Student: How does a binder grip a site where greasy side chains and an exposed strand lie among charged groups? The target is phosphoenolpyruvate guanylyltransferase from Chloroflexota.

Target sequence: MSVWAIVPVKPFREAKSRLASLLSADERAALSRDFLAHTLDVLLAVKEIKQTLVVSRDTAALQLARKHGAHTVTESGAPELNAALTRATDVAVSFGADGVLVLPSDLPLLAPDDVLTLLAANGSPECVSVAPDRRDDGTNALFMRPPRLIPYAFGPQSFSRHVAVARERGLCIDVRRTDALALDVDLPEDLEIYQSSQPPNHPTTQPPKARRLP

Starting minibinder: MKILEDLGIEIDEDLTEKASELLEKMDELTRSDDQEEMEKMFDELTEFFAEPFEKNLDEDAENYYFVFVDAGDSVELHAINKKTGKQFIYKLPI

Predicted complex (target, then binder):
Amino acid sequence: MSVWAIVPVKPFREAKSRLASLLSADERAALSRDFLAHTLDVLLAVKEIKQTLVVSRDTAALQLARKHGAHTVTESGAPELNAALTRATDVAVSFGADGVLVLPSDLPLLAPDDVLTLLAANGSPECVSVAPDRRDDGTNALFMRPPRLIPYAFGPQSFSRHVAVARERGLCIDVRRTDALALDVDLPEDLEIYQSSQPPNHPTTQPPKARRLP
Amino acid sequence: MKILEDLGIEIDEDLTEKASELLEKMDELTRSDDQEEMEKMFDELTEFFAEPFEKNLDEDAENYYFVFVDAGDSVELHAINKKTGKQFIYKLPI
Repeated sequence: MSVWAIVPVKPFREAKSRLASLLSADERAALSRDFLAHTLDVLLAVKEIKQTLVVSRDTAALQLARKHGAHTVTESGAPELNAALTRATDVAVSFGADGVLVLPSDLPLLAPDDVLTLLAANGSPECVSVAPDRRDDGTNALFMRPPRLIPYAFGPQSFSRHVAVARERGLCIDVRRTDALALDVDLPEDLEIYQSSQPPNHPTTQPPKARRLP
Repeated sequence: MKILEDLGIEIDEDLTEKASELLEKMDELTRSDDQEEMEKMFDELTEFFAEPFEKNLDEDAENYYFVFVDAGDSVELHAINKKTGKQFIYKLPI
């Protein structure tokens, strides 16, 4: 079994622009960095994940990825996400991947068991596992074994598009729902949900330097 | 897999040294903040490999995306066909 994870990462200083009402640019970059580090540590802890490819043009993200044991993939320019994922999948297959998990870096509640849920699905015969966001609009994880069962269609309404294409092709489809897989942190309310899930007495019980005051 | 590690580009000793220098510069640039220089390096890689593509593989380098991969103990340049996904890989152990 040779499952590879693919984690696309925007430049940290361009990430989380929708949190600008709550966090400074430096704070958003630090948050994005922390989210990537967490994601990579989770993937590293899952034995079934042979290797992770971090796909980014941001040298800070690439350096962090290397420190956390991932391989990196760099492209010129600012390629469209689905094209970048397709090429990263080709790279993973060149290393012998027999399955590919696409996962964003902004699922801060992610744990090894959430990843195992995606991998342990009905992967026999050919199967596509998908995890929607909490609005059933976007796709927060996509697992294929073998790779390339469907083309990537990330973006608005991508959950229904991924499911529709898999059905059209007569493929096995597993929809996986966990609180951790559902929560990507992009909007202020997402950040509030994440913060409220943290232990009250831990150093992280204090909100980031938010602009709200008691 | 052998089917994904297609034909290596046969290059002589001088071209091998130059390919290695270019890949080492890419490795350095991925550790810097110089996005513009990294894009120039991709252009330089494309120009360097265009003749071997046409000469040995009957391929046009303009039909390929170039992807730099850091695999820990090696760095790799993957040329991936924009339409078909066919790829050629040049690997430099480090």

Tutor: The starting design pairs a strand with the target's and sets side chains against the neighbouring helices. Nothing here comes from an assay: structures and binding effects alike are computed.

Student: What would you expect the binder mutation p.Arg31Tyr to do to binding?

Tutor: Probably weaken it greatly. Arg31, in the binder's second helix, lies against target Arg66 despite their like charges and makes a backbone hydrogen bond to target Gln63. Tyrosine only grazes both.

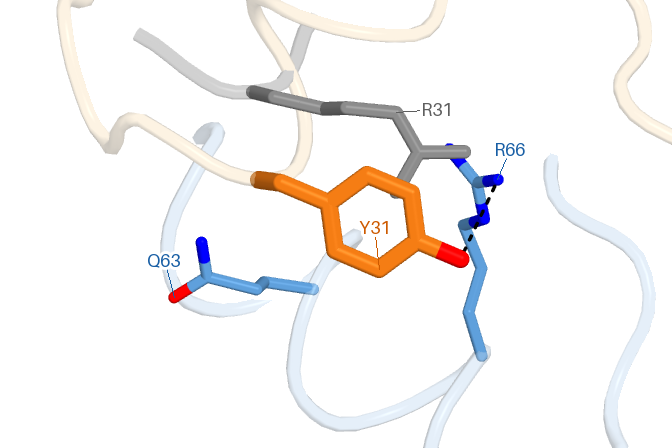
Binder p.Arg31Tyr, with the old side chain gray, the new one orange, and target Gln63 and Arg66 blue. Dashes in these pictures mark polar contacts in a single prediction; the text counts only contacts that most of the models share.

Student: Is p.Ile94Val a gain, a loss or neutral?

Tutor: Neutral, by prediction. Neither side chain at the binder's tail keeps contact with the target, and the starting design remains the incumbent.

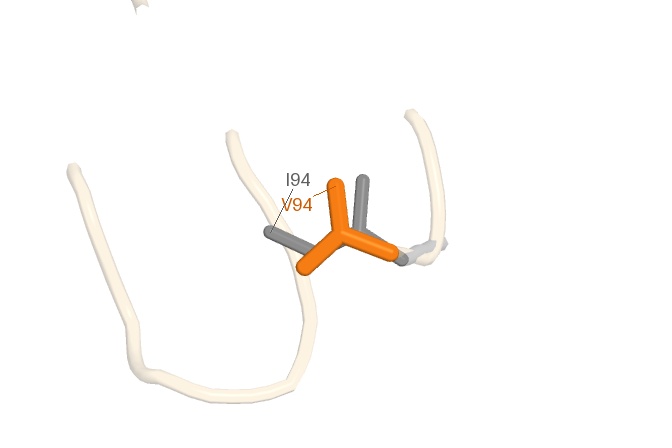
Binder p.Ile94Val, with no target residue near enough to draw.

Student: Does p.Glu39Pro favour or disfavour binding?

Tutor: It strongly disfavours predicted binding. Binder Glu39 has no lasting partner here, and proline merely brushes target Gly77. Lacking a backbone NH, proline may disturb the binder's third helix.

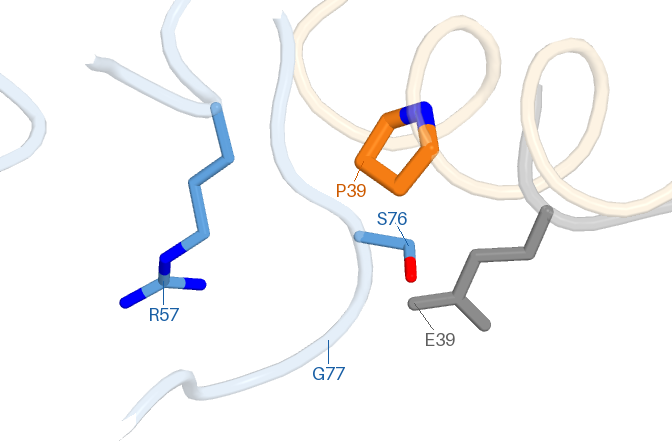
Binder p.Glu39Pro beside target Arg57, Ser76 and Gly77.

Student: How would p.Ala71Val change the interaction?

Tutor: It is expected to weaken it greatly. Both loop residues touch target His71 and Phe95, but other contacts vanish, including binder His78 against target Val91. The branched side chain perhaps shifts the fit.

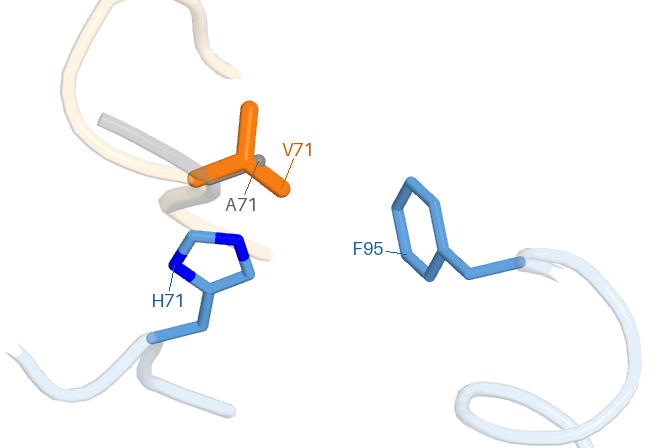
Binder p.Ala71Val beside target His71 and Phe95.

Student: What do you expect from p.Glu24Leu?

Tutor: Stronger predicted binding, so this candidate becomes the incumbent. Neither residue steadily touches the target, so contacts offer no explanation. Leucine might stabilise the binder's second helix.

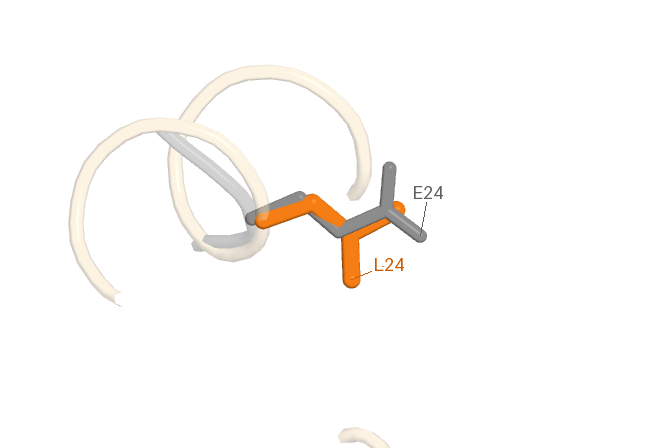
Binder p.Glu24Leu, with no target residue near enough to draw.

Student: How would you label p.Ile80Leu?

Tutor: A predicted loss. Isoleucine, on the binder's third strand, rests against target Arg87 and Asp90, while leucine keeps only Arg87. The two are isomers, so shape probably matters.

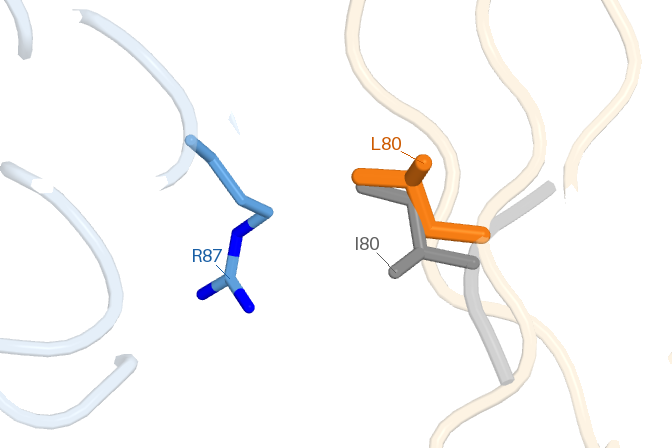
Binder p.Ile80Leu near target Arg87, with the old binder laid onto the new pose.

Student: Is p.His78Arg favourable or unfavourable?

Tutor: Unfavourable in the model. Arginine keeps histidine's contact with target Val91, reaches target Phe95 and hydrogen-bonds to target Ser94. However, its neighbour on the binder's third strand, Glu76, loses Phe95, so the new contacts may come at a cost.

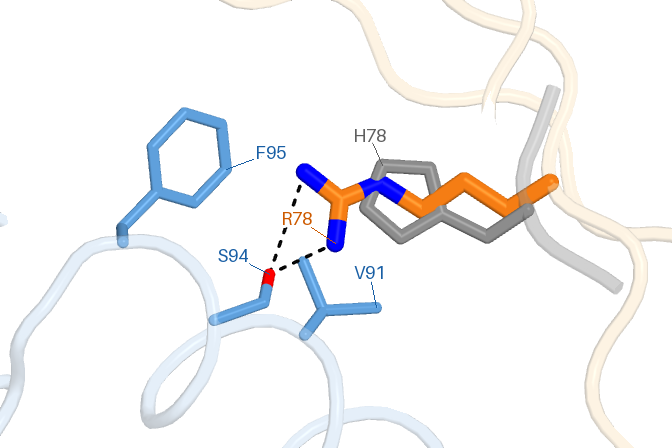
Binder p.His78Arg beside target Val91, Ser94 and Phe95.

Student: How would p.Glu39His alter binding?

Tutor: No real change is predicted, and it is not kept. In this incumbent, Glu39 hydrogen-bonds to target Ser76 and the backbone of target Gly77. Histidine instead touches target Arg57 and bonds to its backbone, apparently an even trade.

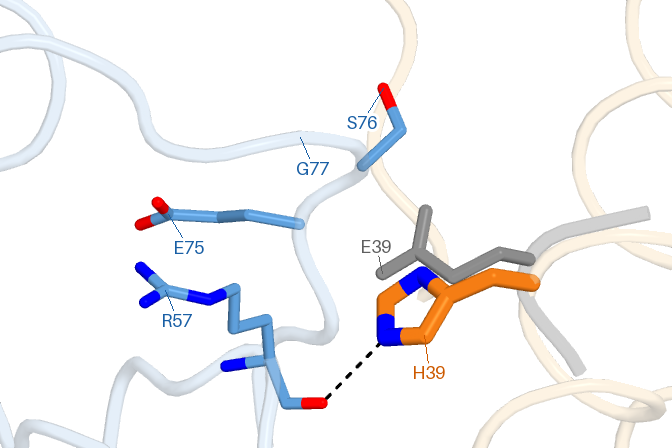
Binder p.Glu39His beside target Arg57, Glu75, Ser76 and Gly77.

Student: What should p.Val69Lys do to binding, if anything?

Tutor: Weaken it severely, the model predicts. Valine, on the binder's second strand, nestles against target Val91 and Phe95. The lysine candidate cannot be placed reliably, plausibly because burying a charge on that greasy patch is costly.

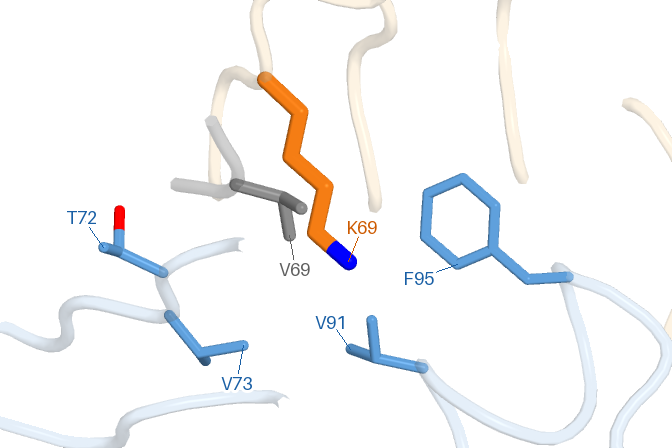
Binder p.Val69Lys laid onto the earlier design's pose, beside target Thr72, Val73, Val91 and Phe95.

Student: Gain, loss or neutral for p.Phe68Ile?

Tutor: A large predicted loss. The backbone pairing with target Thr74 survives, but binder Thr30 loses its contact with target Leu62 and a hydrogen bond to target Arg66. The ring may help position the binder's second helix.

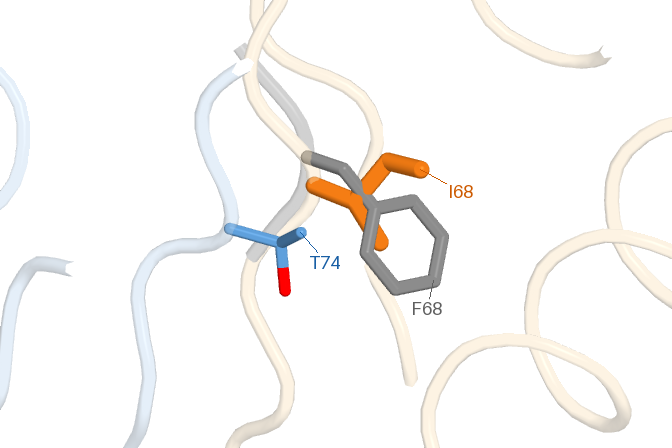
Binder p.Phe68Ile beside target Thr74.

Student: Does p.Asp70Lys help or hinder binding?

Tutor: It greatly hinders modelled binding. Binder Asp70 forms a salt bridge with target Arg66 and pairs backbones with target Thr72. With lysine, no dependable arrangement emerges, probably because attraction turns to repulsion.

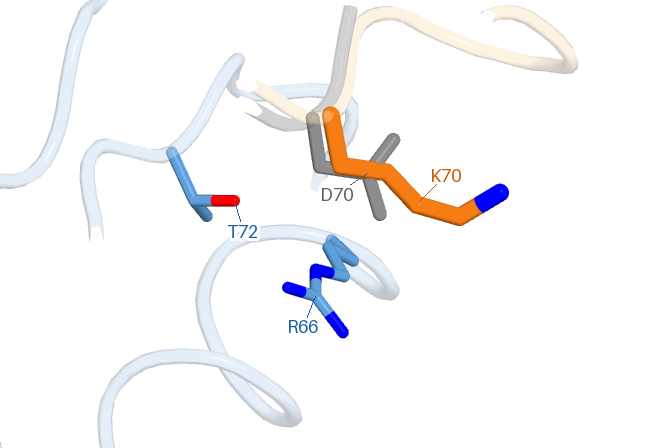
Binder p.Asp70Lys beside target Arg66 and Thr72.

Student: How would p.Tyr65Lys affect the interaction?

Tutor: It is predicted to change little, so the incumbent stays. Tyrosine, on the binder's second strand, leans on target Arg87. Lysine adds a salt bridge to target Glu75 and a hydrogen bond to the backbone of target Ser76, but its positive charge near Arg87 may cancel the benefit.

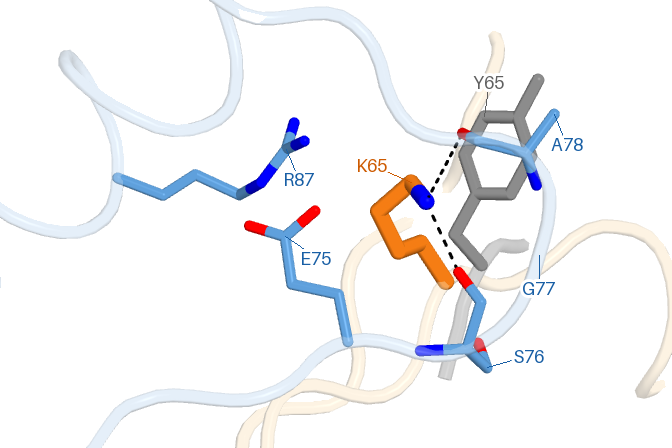
Binder p.Tyr65Lys near target Glu75, Ser76 and Arg87, with the old binder laid onto the new pose.

Student: What is your expectation for p.Thr30Val?

Tutor: Weaker computed binding. Binder Thr30 touches target Leu62 and hydrogen-bonds to target Arg66 through both backbone and side chain. Valine, similar in size, touches both residues but makes neither bond, suggesting that the hydroxyl matters.

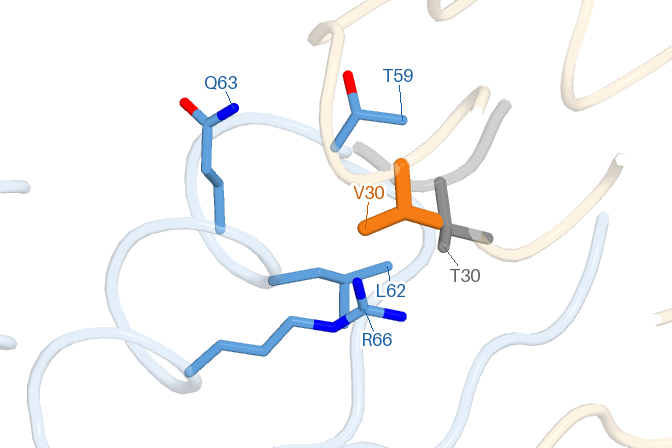
Binder p.Thr30Val beside target Thr59, Leu62, Gln63 and Arg66.

Student: Which label fits p.Pro52Glu?

Tutor: A predicted gain, and it joins Leu24 in the new incumbent. Neither residue holds onto the target, but binder Ile9 now meets target Ser94, and binder Met26 and Phe68 settle against target Thr74. Removing proline may let the third helix form better and the binder sit more snugly.

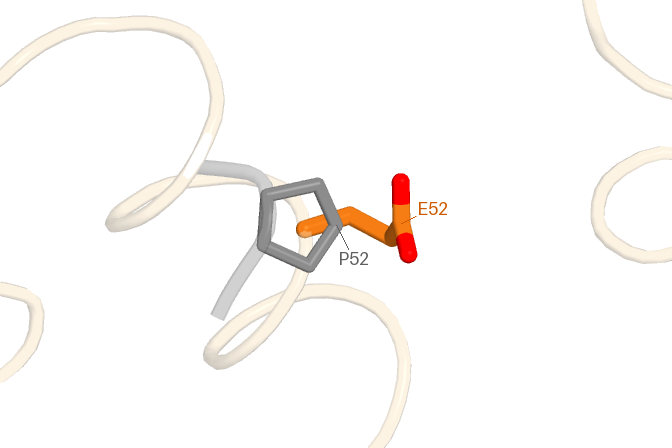
Binder p.Pro52Glu, with no target residue near enough to draw.

Student: Does p.Gly85Trp favour or disfavour binding?

Tutor: Neither, by prediction, so glycine stays. On the binder's fourth strand it scarcely reaches target Asp90, whereas tryptophan lies against target Arg148. That extra contact seems to add little.

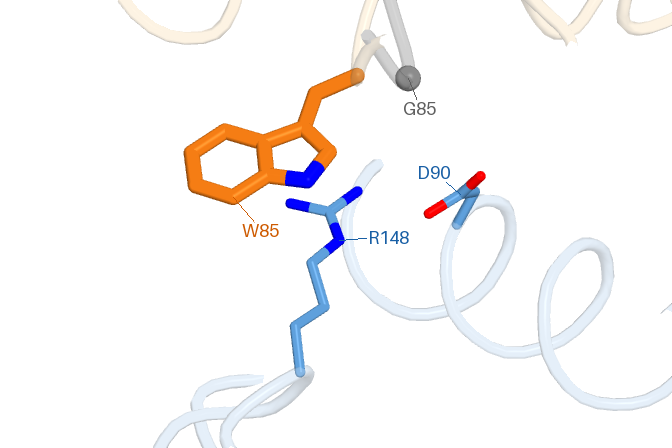
Binder p.Gly85Trp beside target Asp90 and Arg148.

Student: How would p.Thr30Tyr change the interaction?

Tutor: In the model it weakens it. Tyrosine keeps the contact with target Leu62, reaches target Thr74 and hydrogen-bonds to target Thr72, but gives up threonine's side-chain bond to target Arg66. As with valine, losing that bond may be the cost.

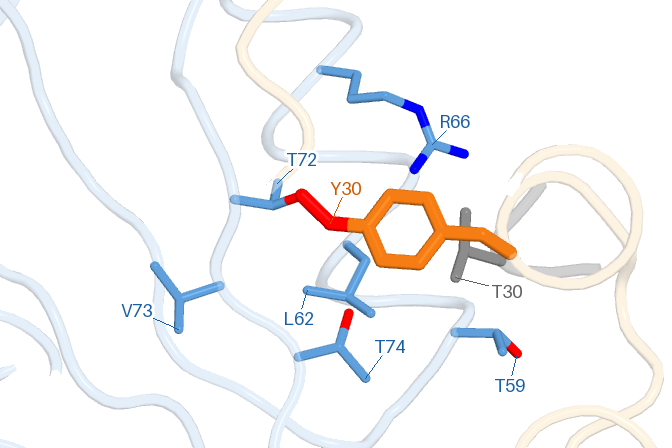
Binder p.Thr30Tyr beside target Leu62, Arg66, Thr72 and Thr74.

Student: What would you expect of p.Gly72Leu?

Tutor: Weaker binding is predicted. Leucine presses against target His71, which glycine only skims, but binder Ala71 loses its backbone hydrogen bond to that histidine. The binder's loop may need glycine's conformational freedom.

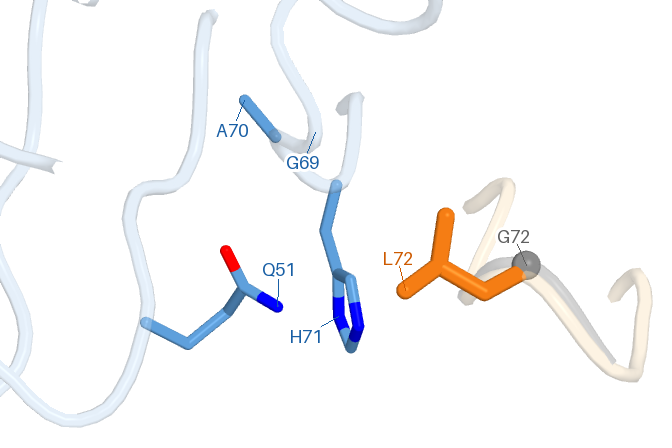
Binder p.Gly72Leu beside target Gln51, Gly69, Ala70 and His71.

Student: Which candidate is best overall?

Tutor: The one carrying p.Glu24Leu and p.Pro52Glu. Its predicted binding is far better than the starting design's, and its interface is modelled with confidence.

Final sequence: MKILEDLGIEIDEDLTEKASELLLKMDELTRSDDQEEMEKMFDELTEFFAEEFEKNLDEDAENYYFVFVDAGDSVELHAINKKTGKQFIYKLPI

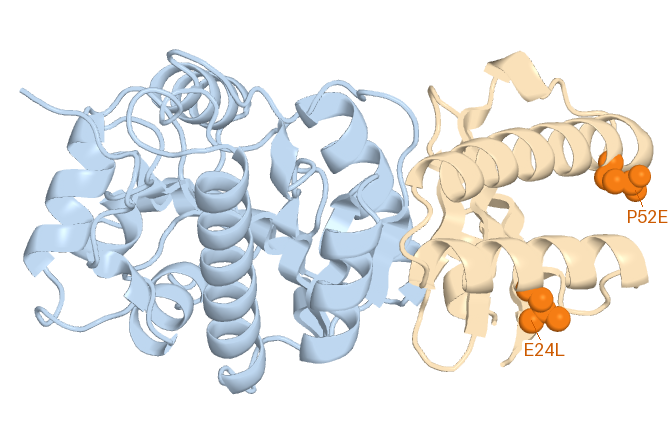
The final complex, with the target pale blue, the binder pale orange, and binder Leu24 and Glu52 as orange spheres.

Student: What does this target want from a binder?

Tutor: The predictions favour a strand whose Phe68 and Asp70 pair backbones with target Thr74 and Thr72. Target Arg66 suits an acid at binder position 70 and a small hydroxyl side chain at 30, with binder Arg31 alongside. The patch of target Val91 and Phe95 suits a nonpolar residue such as binder Val69. Nearby, the binder does best keeping His78, Ile80, the ring of Phe68, and small loop residues at 71 and 72.

Away from the interface, the predictions favour Leu24 and Glu52 in the binder, possibly because they support its helices. They argue against lysine at binder position 69 or 70, proline at 39, and bulkier residues that gain contacts by sacrificing existing hydrogen bonds.